Designing a minibinder against a putative tail protein from a viral metagenome

Target sequence: MASTLAQIRAGIATRLRTITGLRAYPYPVDNIAEVPAVVVATLSGDFLPVYSGAGWSGEARLVLLTGEATSEESWAALDVFLQAQGASSINAAFDGDTSLGLTDVSASIIRFENAGRREVGDPPTFLVGADFILRIEQGG

Starting binder: DIVEPSREDIKKYKNDFFQLAYELIKKSNYNSFEPKKISGSDIFVIVLKKKGKPPIYFYAKAVDGKLELIQ

Modelled complex:
């Protein structure tokens, strides 16, 4: 049967947890106590039937936060997370297993957005991070 | 015309897109990228973006199974 959104979120978090030292949350959380952390934020789906068959596609926005913007360590960590390959690469975390542990899903990172300094919270704090866009195909 | 790369193109070249985009972003004041393709060709596009700024386009061509910038 078709995998649920909860199973997809759990699979994403499991892939991210293969990166040592990175806390991964399958759902948005009110308070992130430790950095670096990544949150599976929005999931969106398209009802784009493959005209010759069944299928849909969707995207997950993964929000990475590495630390305070005044810390050189936060910026250095971001560089490592942004690389295409490596033990701490967000992109590479999905290269070895695109299935998310599910029989009907294929997922891969396709891009990142807004890498660098960002305002977080109220009152705002300046943190370092990036949004990764994970393309998810479900069907079969 | 600039279009989305096919699923096959993404599978083959996504790591190259990521690496090239990472290097280009490090040399710029931009913070986002999107992979694209020139329709009907083997020419790919790395689009750098930042809110409030015009996009910058870099072109790449497949050479020996890897993407290399041509601009």
């Amino acid at each position: 049967m078709a995998s649920t959104l909860a199973q997809i979120r759990a699979g994403i978090a499991t892939r991210l947890r293969t990166i040592t030292g990175l806390r991964a949350y399958p759902y948005p959380v009110d308070n992130i106590a430790e950095v670096p952390a990544v949150v599976v934020a929005t999931l969106s789906g398209d009802f784009l039937p493959v005209y010759s068959g069944a299928g849909w596609s969707g995207e997950a926005r993964l929000v990475l936060l590495t630390g305070e913007a005044t810390s050189e360590e936060s910026w250095a960590a971001l560089d490592v997370f942004l690389q295409a390959q490596g033990a701490s690469s967000i992109n590479a975390a999905f290269d070895g297993d695109t299935s998310l542990g599910l029989t009907d899903v294929s997922a891969s990172i396709i891009r990142f957005e807004n890498a660098g300094r960002r305002e977080v919270g109220d009152p705002p704090t300046f943190l370092v991070g990036a949004d990764f866009i994970l393309r998810i195909e479900q069907g079969g | 015309d600039i279009v989305e790369p096919s699923r096959e193109d993404i599978k083959k070249y996504k790591n190259d897109f990521f690496q090239l985009a990472y290097e280009l972003i490090k040399k710029s004041n931009y913070n986002s990228f999107e992979p694209k393709k020139i329709s009907g060709s083997d020419i790919f596009v790395i689009v750098l973006k930042k809110k409030g700024k015009p996009p910058i386009y870099f072109y790449a061509k497949a050479v020996d199974g890897k993407l290399e910038l041509i601009q």

Every structure and binding outcome described here comes from computational prediction, and none has been measured.

1. The first design makes two swaps in the binder's first helix, I10M and F18M. I10 only grazes target I110, while F18 sits among target A84, N91, I109, I110, R111, F112 and F132. Following these swaps, the binder is predicted to bind more tightly, and it becomes the running best. M18 keeps those neighbours except I110, which M10 now covers, and binder Q19 gains a hydrogen bond to the backbone of target A84. Flexible methionines may fit this largely hydrophobic surface better.

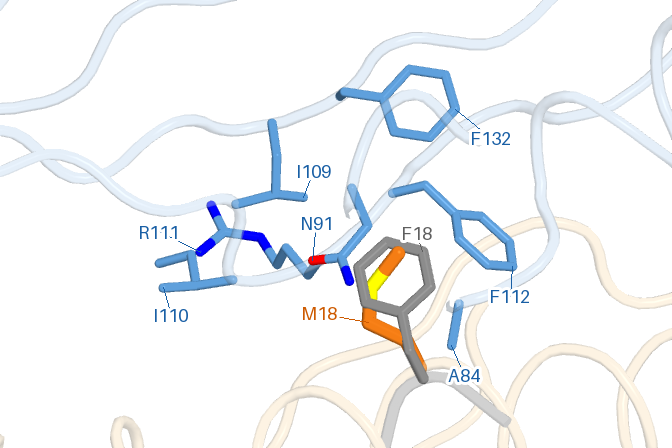
F18M beside target A84, N91, I109 and F112, with the old side chain gray, the new one orange and target residues blue. Throughout, dashed lines are the polar contacts of just the one model drawn; the text goes by what most predictions agree on, which may be fewer bonds.

2. N31G and S32R alter the binder's first strand, where N31 pairs backbone to backbone with target N114 and A115, and S32 touches target E113 and hydrogen-bonds to the N114 backbone. The thing to know is that they greatly weaken the predicted interaction. No reliable bound arrangement emerges. Glycine may loosen the strand, or arginine may crowd it.

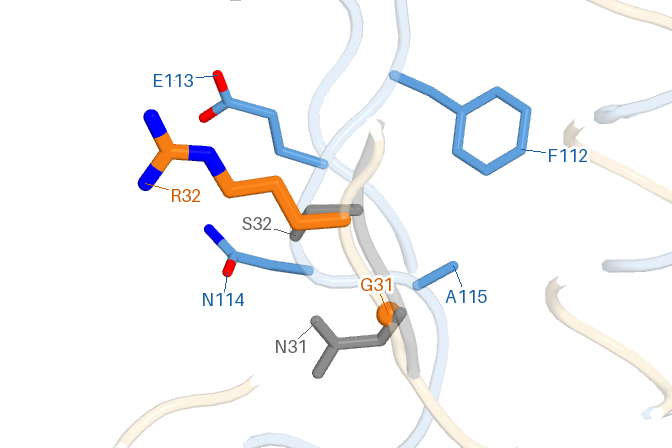
N31G and S32R beside target F112, E113, N114 and A115.

3. Let's talk about Q19E and N31V, replacing a helix residue bonded to the target's A84 backbone and the strand residue paired with its N114 and A115. They hurt predicted binding badly. V31 keeps the pairing but loses side-chain contact with A115. E19 loses the A84 bond, plausibly because glutamate cannot donate a hydrogen bond to a carbonyl.

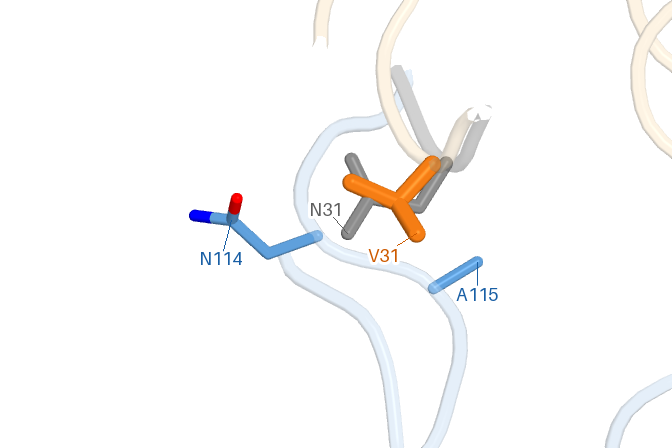
N31V beside target N114 and A115.

4. Y22L and I25V shrink two helix residues: Y22 lies against target D79, L82 and Q83, and I25 against target F112. Of the two, the running best and this variant, the better predicted binder is the variant, so both swaps are carried forward. L22 gives up D79 and reaches F112, which V25 still touches. A compact hydrophobic pair probably suits the surface between L82 and F112.

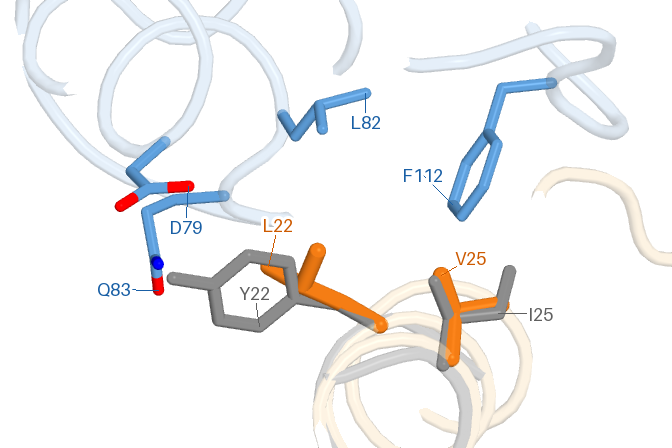
Y22L and I25V beside target D79, L82, Q83 and F112.

5. S32A and E34L replace the strand serine bonded to the target's N114 backbone and a glutamate that just brushes target R111. The predicted binding outlook is strongly negative. L34 rests against R111 and A32 still touches target E113, but the bond to N114 is gone. The small serine hydroxyl may matter more than the added hydrophobic contact.

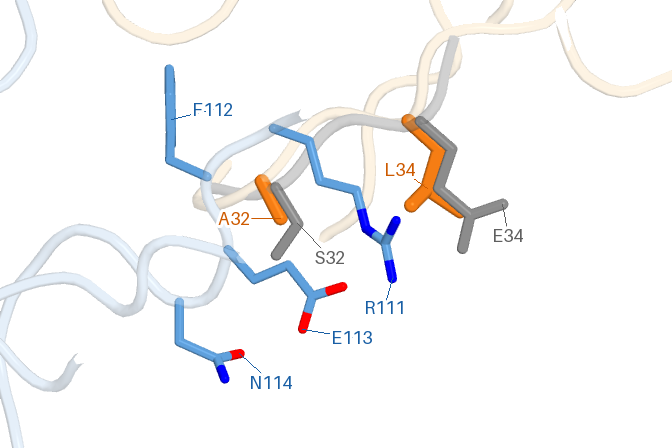
S32A and E34L beside target R111, F112, E113 and N114.

6. In the helix, N15R replaces a hydrogen-bond partner of target N91 and D95, and L22T the leucine against target L82, Q83 and F112. Following these swaps, the binder is expected to bind far less tightly. R15 loses both bonds and lies against target Q85, while T22 trades the leucine's packing for a bond to the L82 backbone. Arginine is probably too long for its site, and threonine too small and polar.

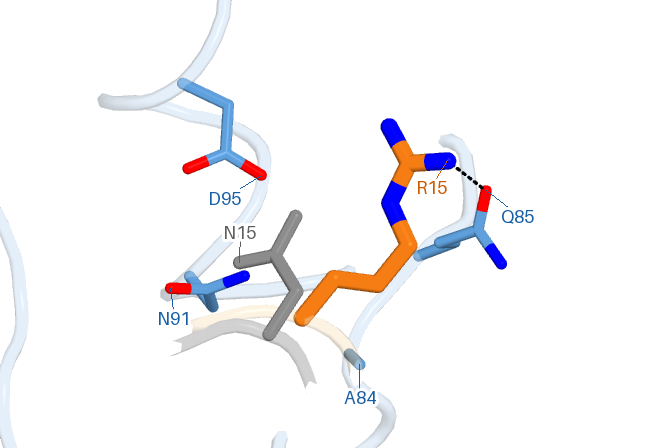
N15R beside target A84, Q85, N91 and D95.

7. N15H and L22Y revisit the asparagine bonded to target N91 and D95 and the leucine spanning target L82, Q83 and F112. What matters here is that the modelled interaction becomes much weaker. H15 keeps the bond to D95 but not to N91. Y22 returns to target D79, and both it and binder M18 are out of contact with F112. Uncovering that ring may be costly.

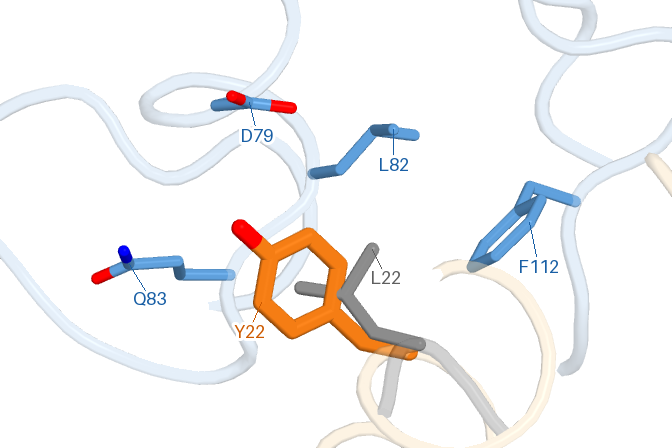
L22Y beside target D79, L82, Q83 and F112.

8. Consider Q19L and L22M. Q19 now hydrogen-bonds to target Q83 and the A84 backbone, and L22 touches target L82, Q83 and F112. The swaps hurt predicted binding severely. L19 cannot make those bonds and hardly reaches A84. M22, like tyrosine, contacts target D79 rather than F112, suggesting that leucine's shape matters as well as its hydrophobicity.

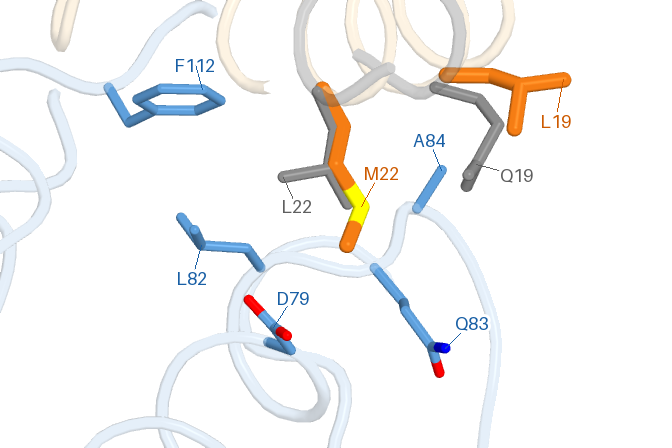
L22M and Q19L beside target D79, L82, Q83, A84 and F112.

9. M18N and Q19P replace the methionine nestled among target A84, N91, I109, R111 and F112, and the glutamine bonded to target Q83 and A84. Between this variant and the running best, the predictions favor the running best by a wide margin. The variant cannot be placed with confidence. Asparagine likely fills the hydrophobic site poorly, and proline tends to disrupt a helix.

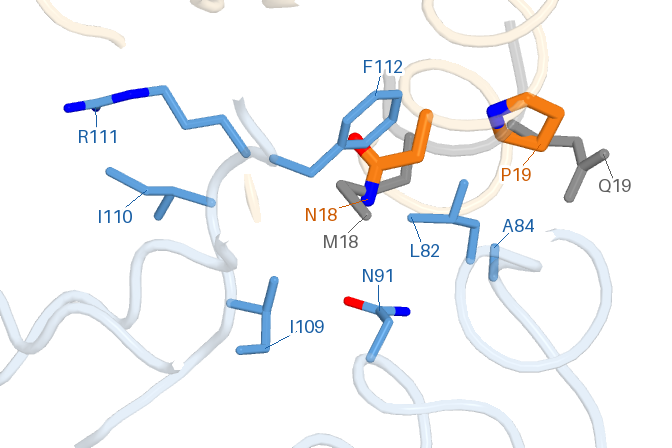
M18N and Q19P beside target L82, A84, N91, I109 and F112.

10. N15R returns, now with S32I, changing the helix residue bonded to target N91 and D95 and the strand residue bonded to the target's N114 backbone. The computed outlook for binding is very poor. With no dependable model of the complex, I can only infer that removing polar anchors from both helix and strand is too costly.

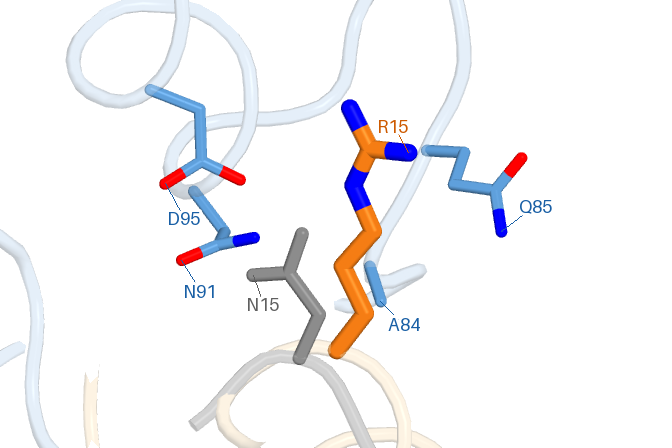
N15R beside target A84, Q85, N91 and D95.

11. F33Y and F44Y each add a hydroxyl. F33 lies against target R111 and F112 and pairs with the F112 backbone; F44, in the second strand, has no lasting target contact. Following these swaps, the binder is predicted to bind more tightly, making it the running best. Y33 keeps the ring contacts and bonds to the target's I110 backbone, although the F112 pairing drops out. Binder K14 gains a bond to the target's I109 backbone. These bonds may explain the gain, but Y44, still away from the target, could contribute indirectly.

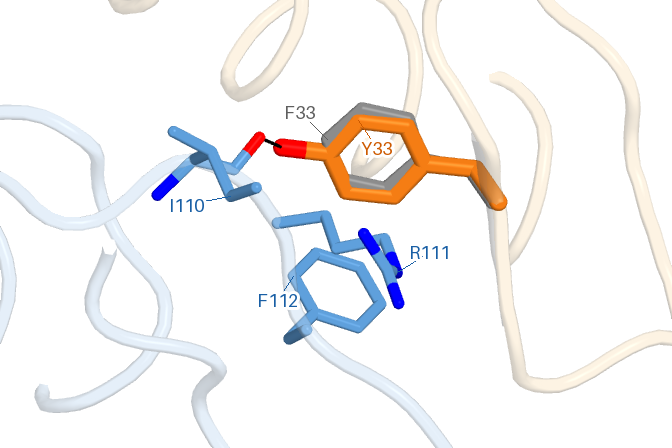
F33Y beside target I110, R111 and F112.

12. Q19R and Y33W replace the glutamine bonded to target Q83 and A84 and the tyrosine bonded to target I110. The point to know is that they weaken the predicted interaction. W33 still lies against target R111 and F112 but loses the I110 bond, and R19 merely skims A84. Binder K14 also lets go of target I109. Extra bulk apparently does not replace well-placed hydrogen bonds.

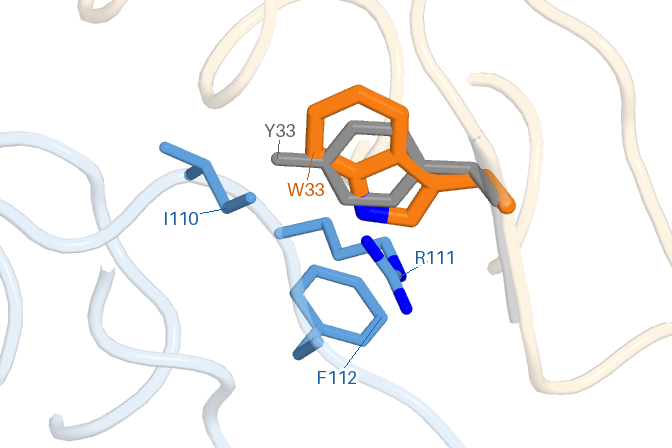
Y33W beside target I110, R111 and F112.

13. Now take M18K and N31S, at the methionine beside target I109 and F112 and the asparagine paired with target N114 and A115. They do great harm to predicted binding, and the binder finds no convincing placement. Burying lysine's charge in a hydrophobic site is a likely cause, though the serine may share the blame.

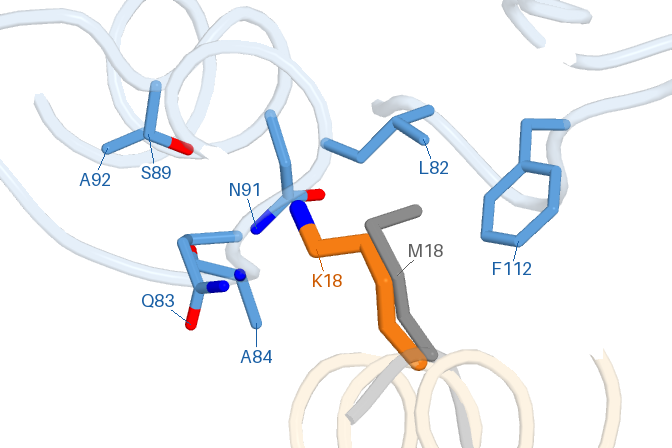
M18K, with the variant laid onto the earlier design's pose, beside target L82, A84, N91 and F112.

14. M18F and Y33F restore the starting phenylalanines, replacing the methionine near target I109 and F112 and the tyrosine bonded to target I110. Of the two designs, the running best is expected to bind better. F18 adds target F132 and F33 regains the F112 backbone pairing, but the I110 bond disappears. So do the bonds from binder K14, N15 and Q19 to target I109, D95 and Q83, respectively. The rigid ring at 18 may unsettle the helix.

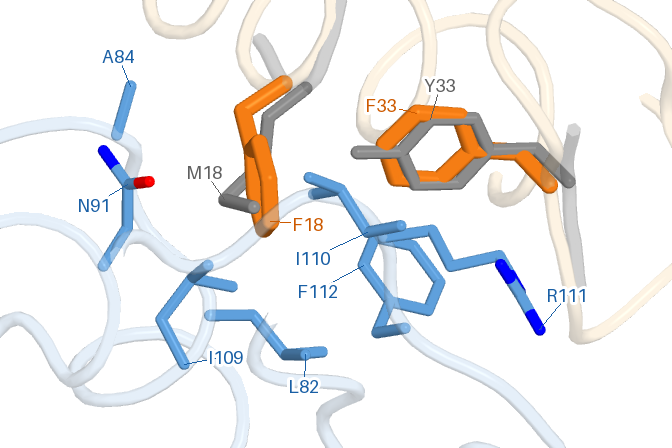
M18F and Y33F beside target A84, N91, I109, I110, R111 and F112.

15. M18F is next paired with N31H, again changing the residue beside target I109 and F112, plus the one paired with target N114 and A115. The predicted binding outlook is negative. F18 reaches target F132 but leaves R111, and binder Q19 loses its bonds to target Q83 and A84. H31 keeps the pairing without the side-chain contact to A115. Once more, phenylalanine seems to cost polar contacts nearby.

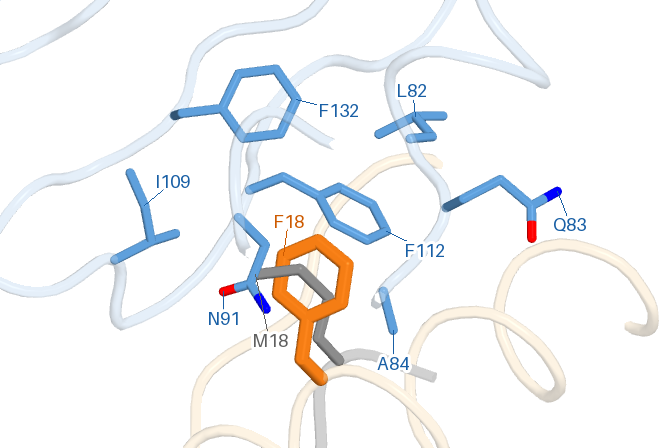
M18F beside target A84, N91, I109, F112 and F132.

16. Early in the helix, R7Y and M10S replace a salt bridge to target E137 and a hydrophobic contact with target I110. Following these swaps, the binder is predicted to bind less tightly. Y7 hydrogen-bonds to target S106 and touches R135 and E137, while S10 scarcely reaches I110. Binder K14 and N15 lose their bonds to target I109 and D95. The new contacts probably cannot repay these losses.

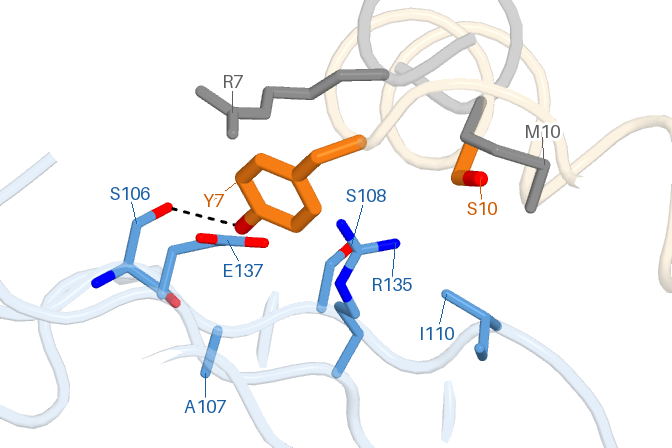
R7Y and M10S beside target S106, I110, R135 and E137.

17. K26Y changes a helix lysine that only brushes target D79 and Q83, and N31M the asparagine paired with target N114 and A115. The thing to know is that the computed interaction weakens. Y26 bonds to D79 and touches target L82, and M31 keeps the pairing. Like valine and histidine, M31 loses side-chain contact with A115, but the contacts do not fully explain the decline.

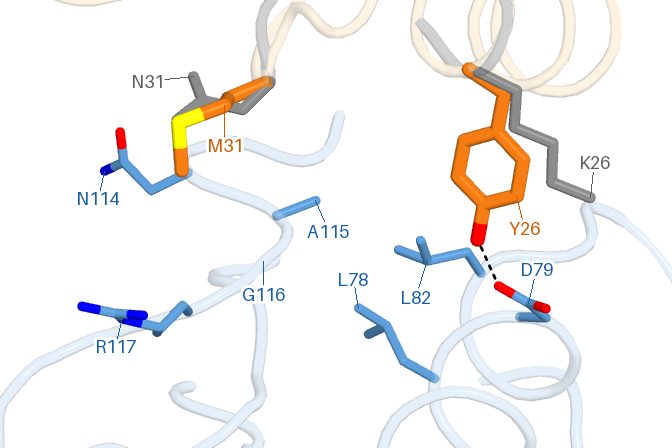
N31M and K26Y beside target D79, L82, N114 and A115.

18. Let's talk about M18H and S32R, replacing the methionine against target I109 and F112 and the serine bonded to the target's N114 backbone. They hurt predicted binding greatly, leaving no trustworthy bound structure. As with asparagine and lysine, a polar side chain probably suits position 18 poorly, though R32 has also accompanied such a result before.

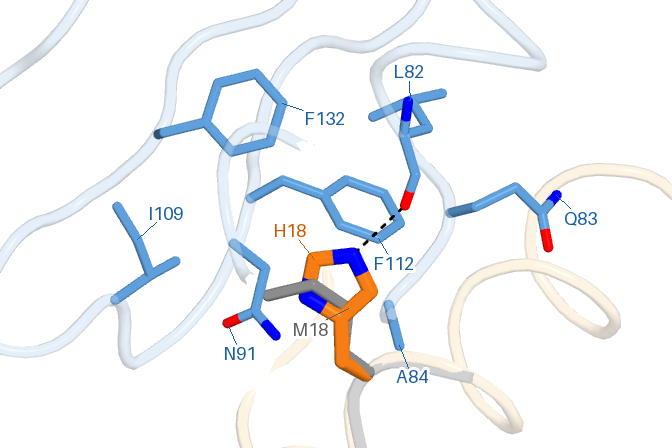
M18H beside target L82, A84, N91, I109 and F112.

The best design overall is design 11, which carries I10M, F18M, Y22L, I25V, F33Y and F44Y. It has a confidently modelled interface and is predicted to bind far better than the starting binder.

Final binder: DIVEPSREDMKKYKNDFMQLALELVKKSNYNSYEPKKISGSDIYVIVLKKKGKPPIYFYAKAVDGKLELIQ

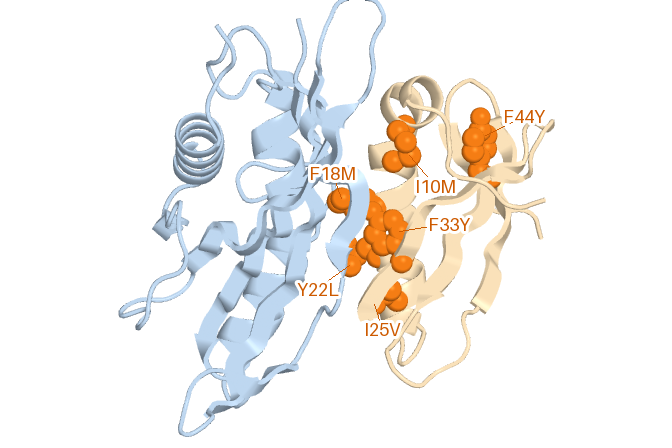
The final complex, with the target pale blue, the binder pale orange and side chains that differ from the start as orange spheres.

Because the swaps come in pairs, individual preferences remain inferences. The predictions favor a helix that covers the target's hydrophobic patch with moderately sized side chains: binder M10 on target I110, M18 between target A84, I109 and F112, and L22 and V25 on target F112. Around these they favor precise polar partners: binder R7 for target E137, K14 and N15 for target N91 and D95, and Q19 for target Q83 and the A84 backbone. In the strand, they favor binder N31 paired with target N114 and A115, a small hydroxyl at 32 for the N114 backbone, and tyrosine at 33 for the I110 backbone.

They disfavor polar or charged residues at binder position 18, proline within the helix, and replacing N15, Q19, L22, N31 or S32 with any of the alternatives tried. Larger side chains that add contacts at the expense of existing hydrogen bonds are also predicted to be a poor trade.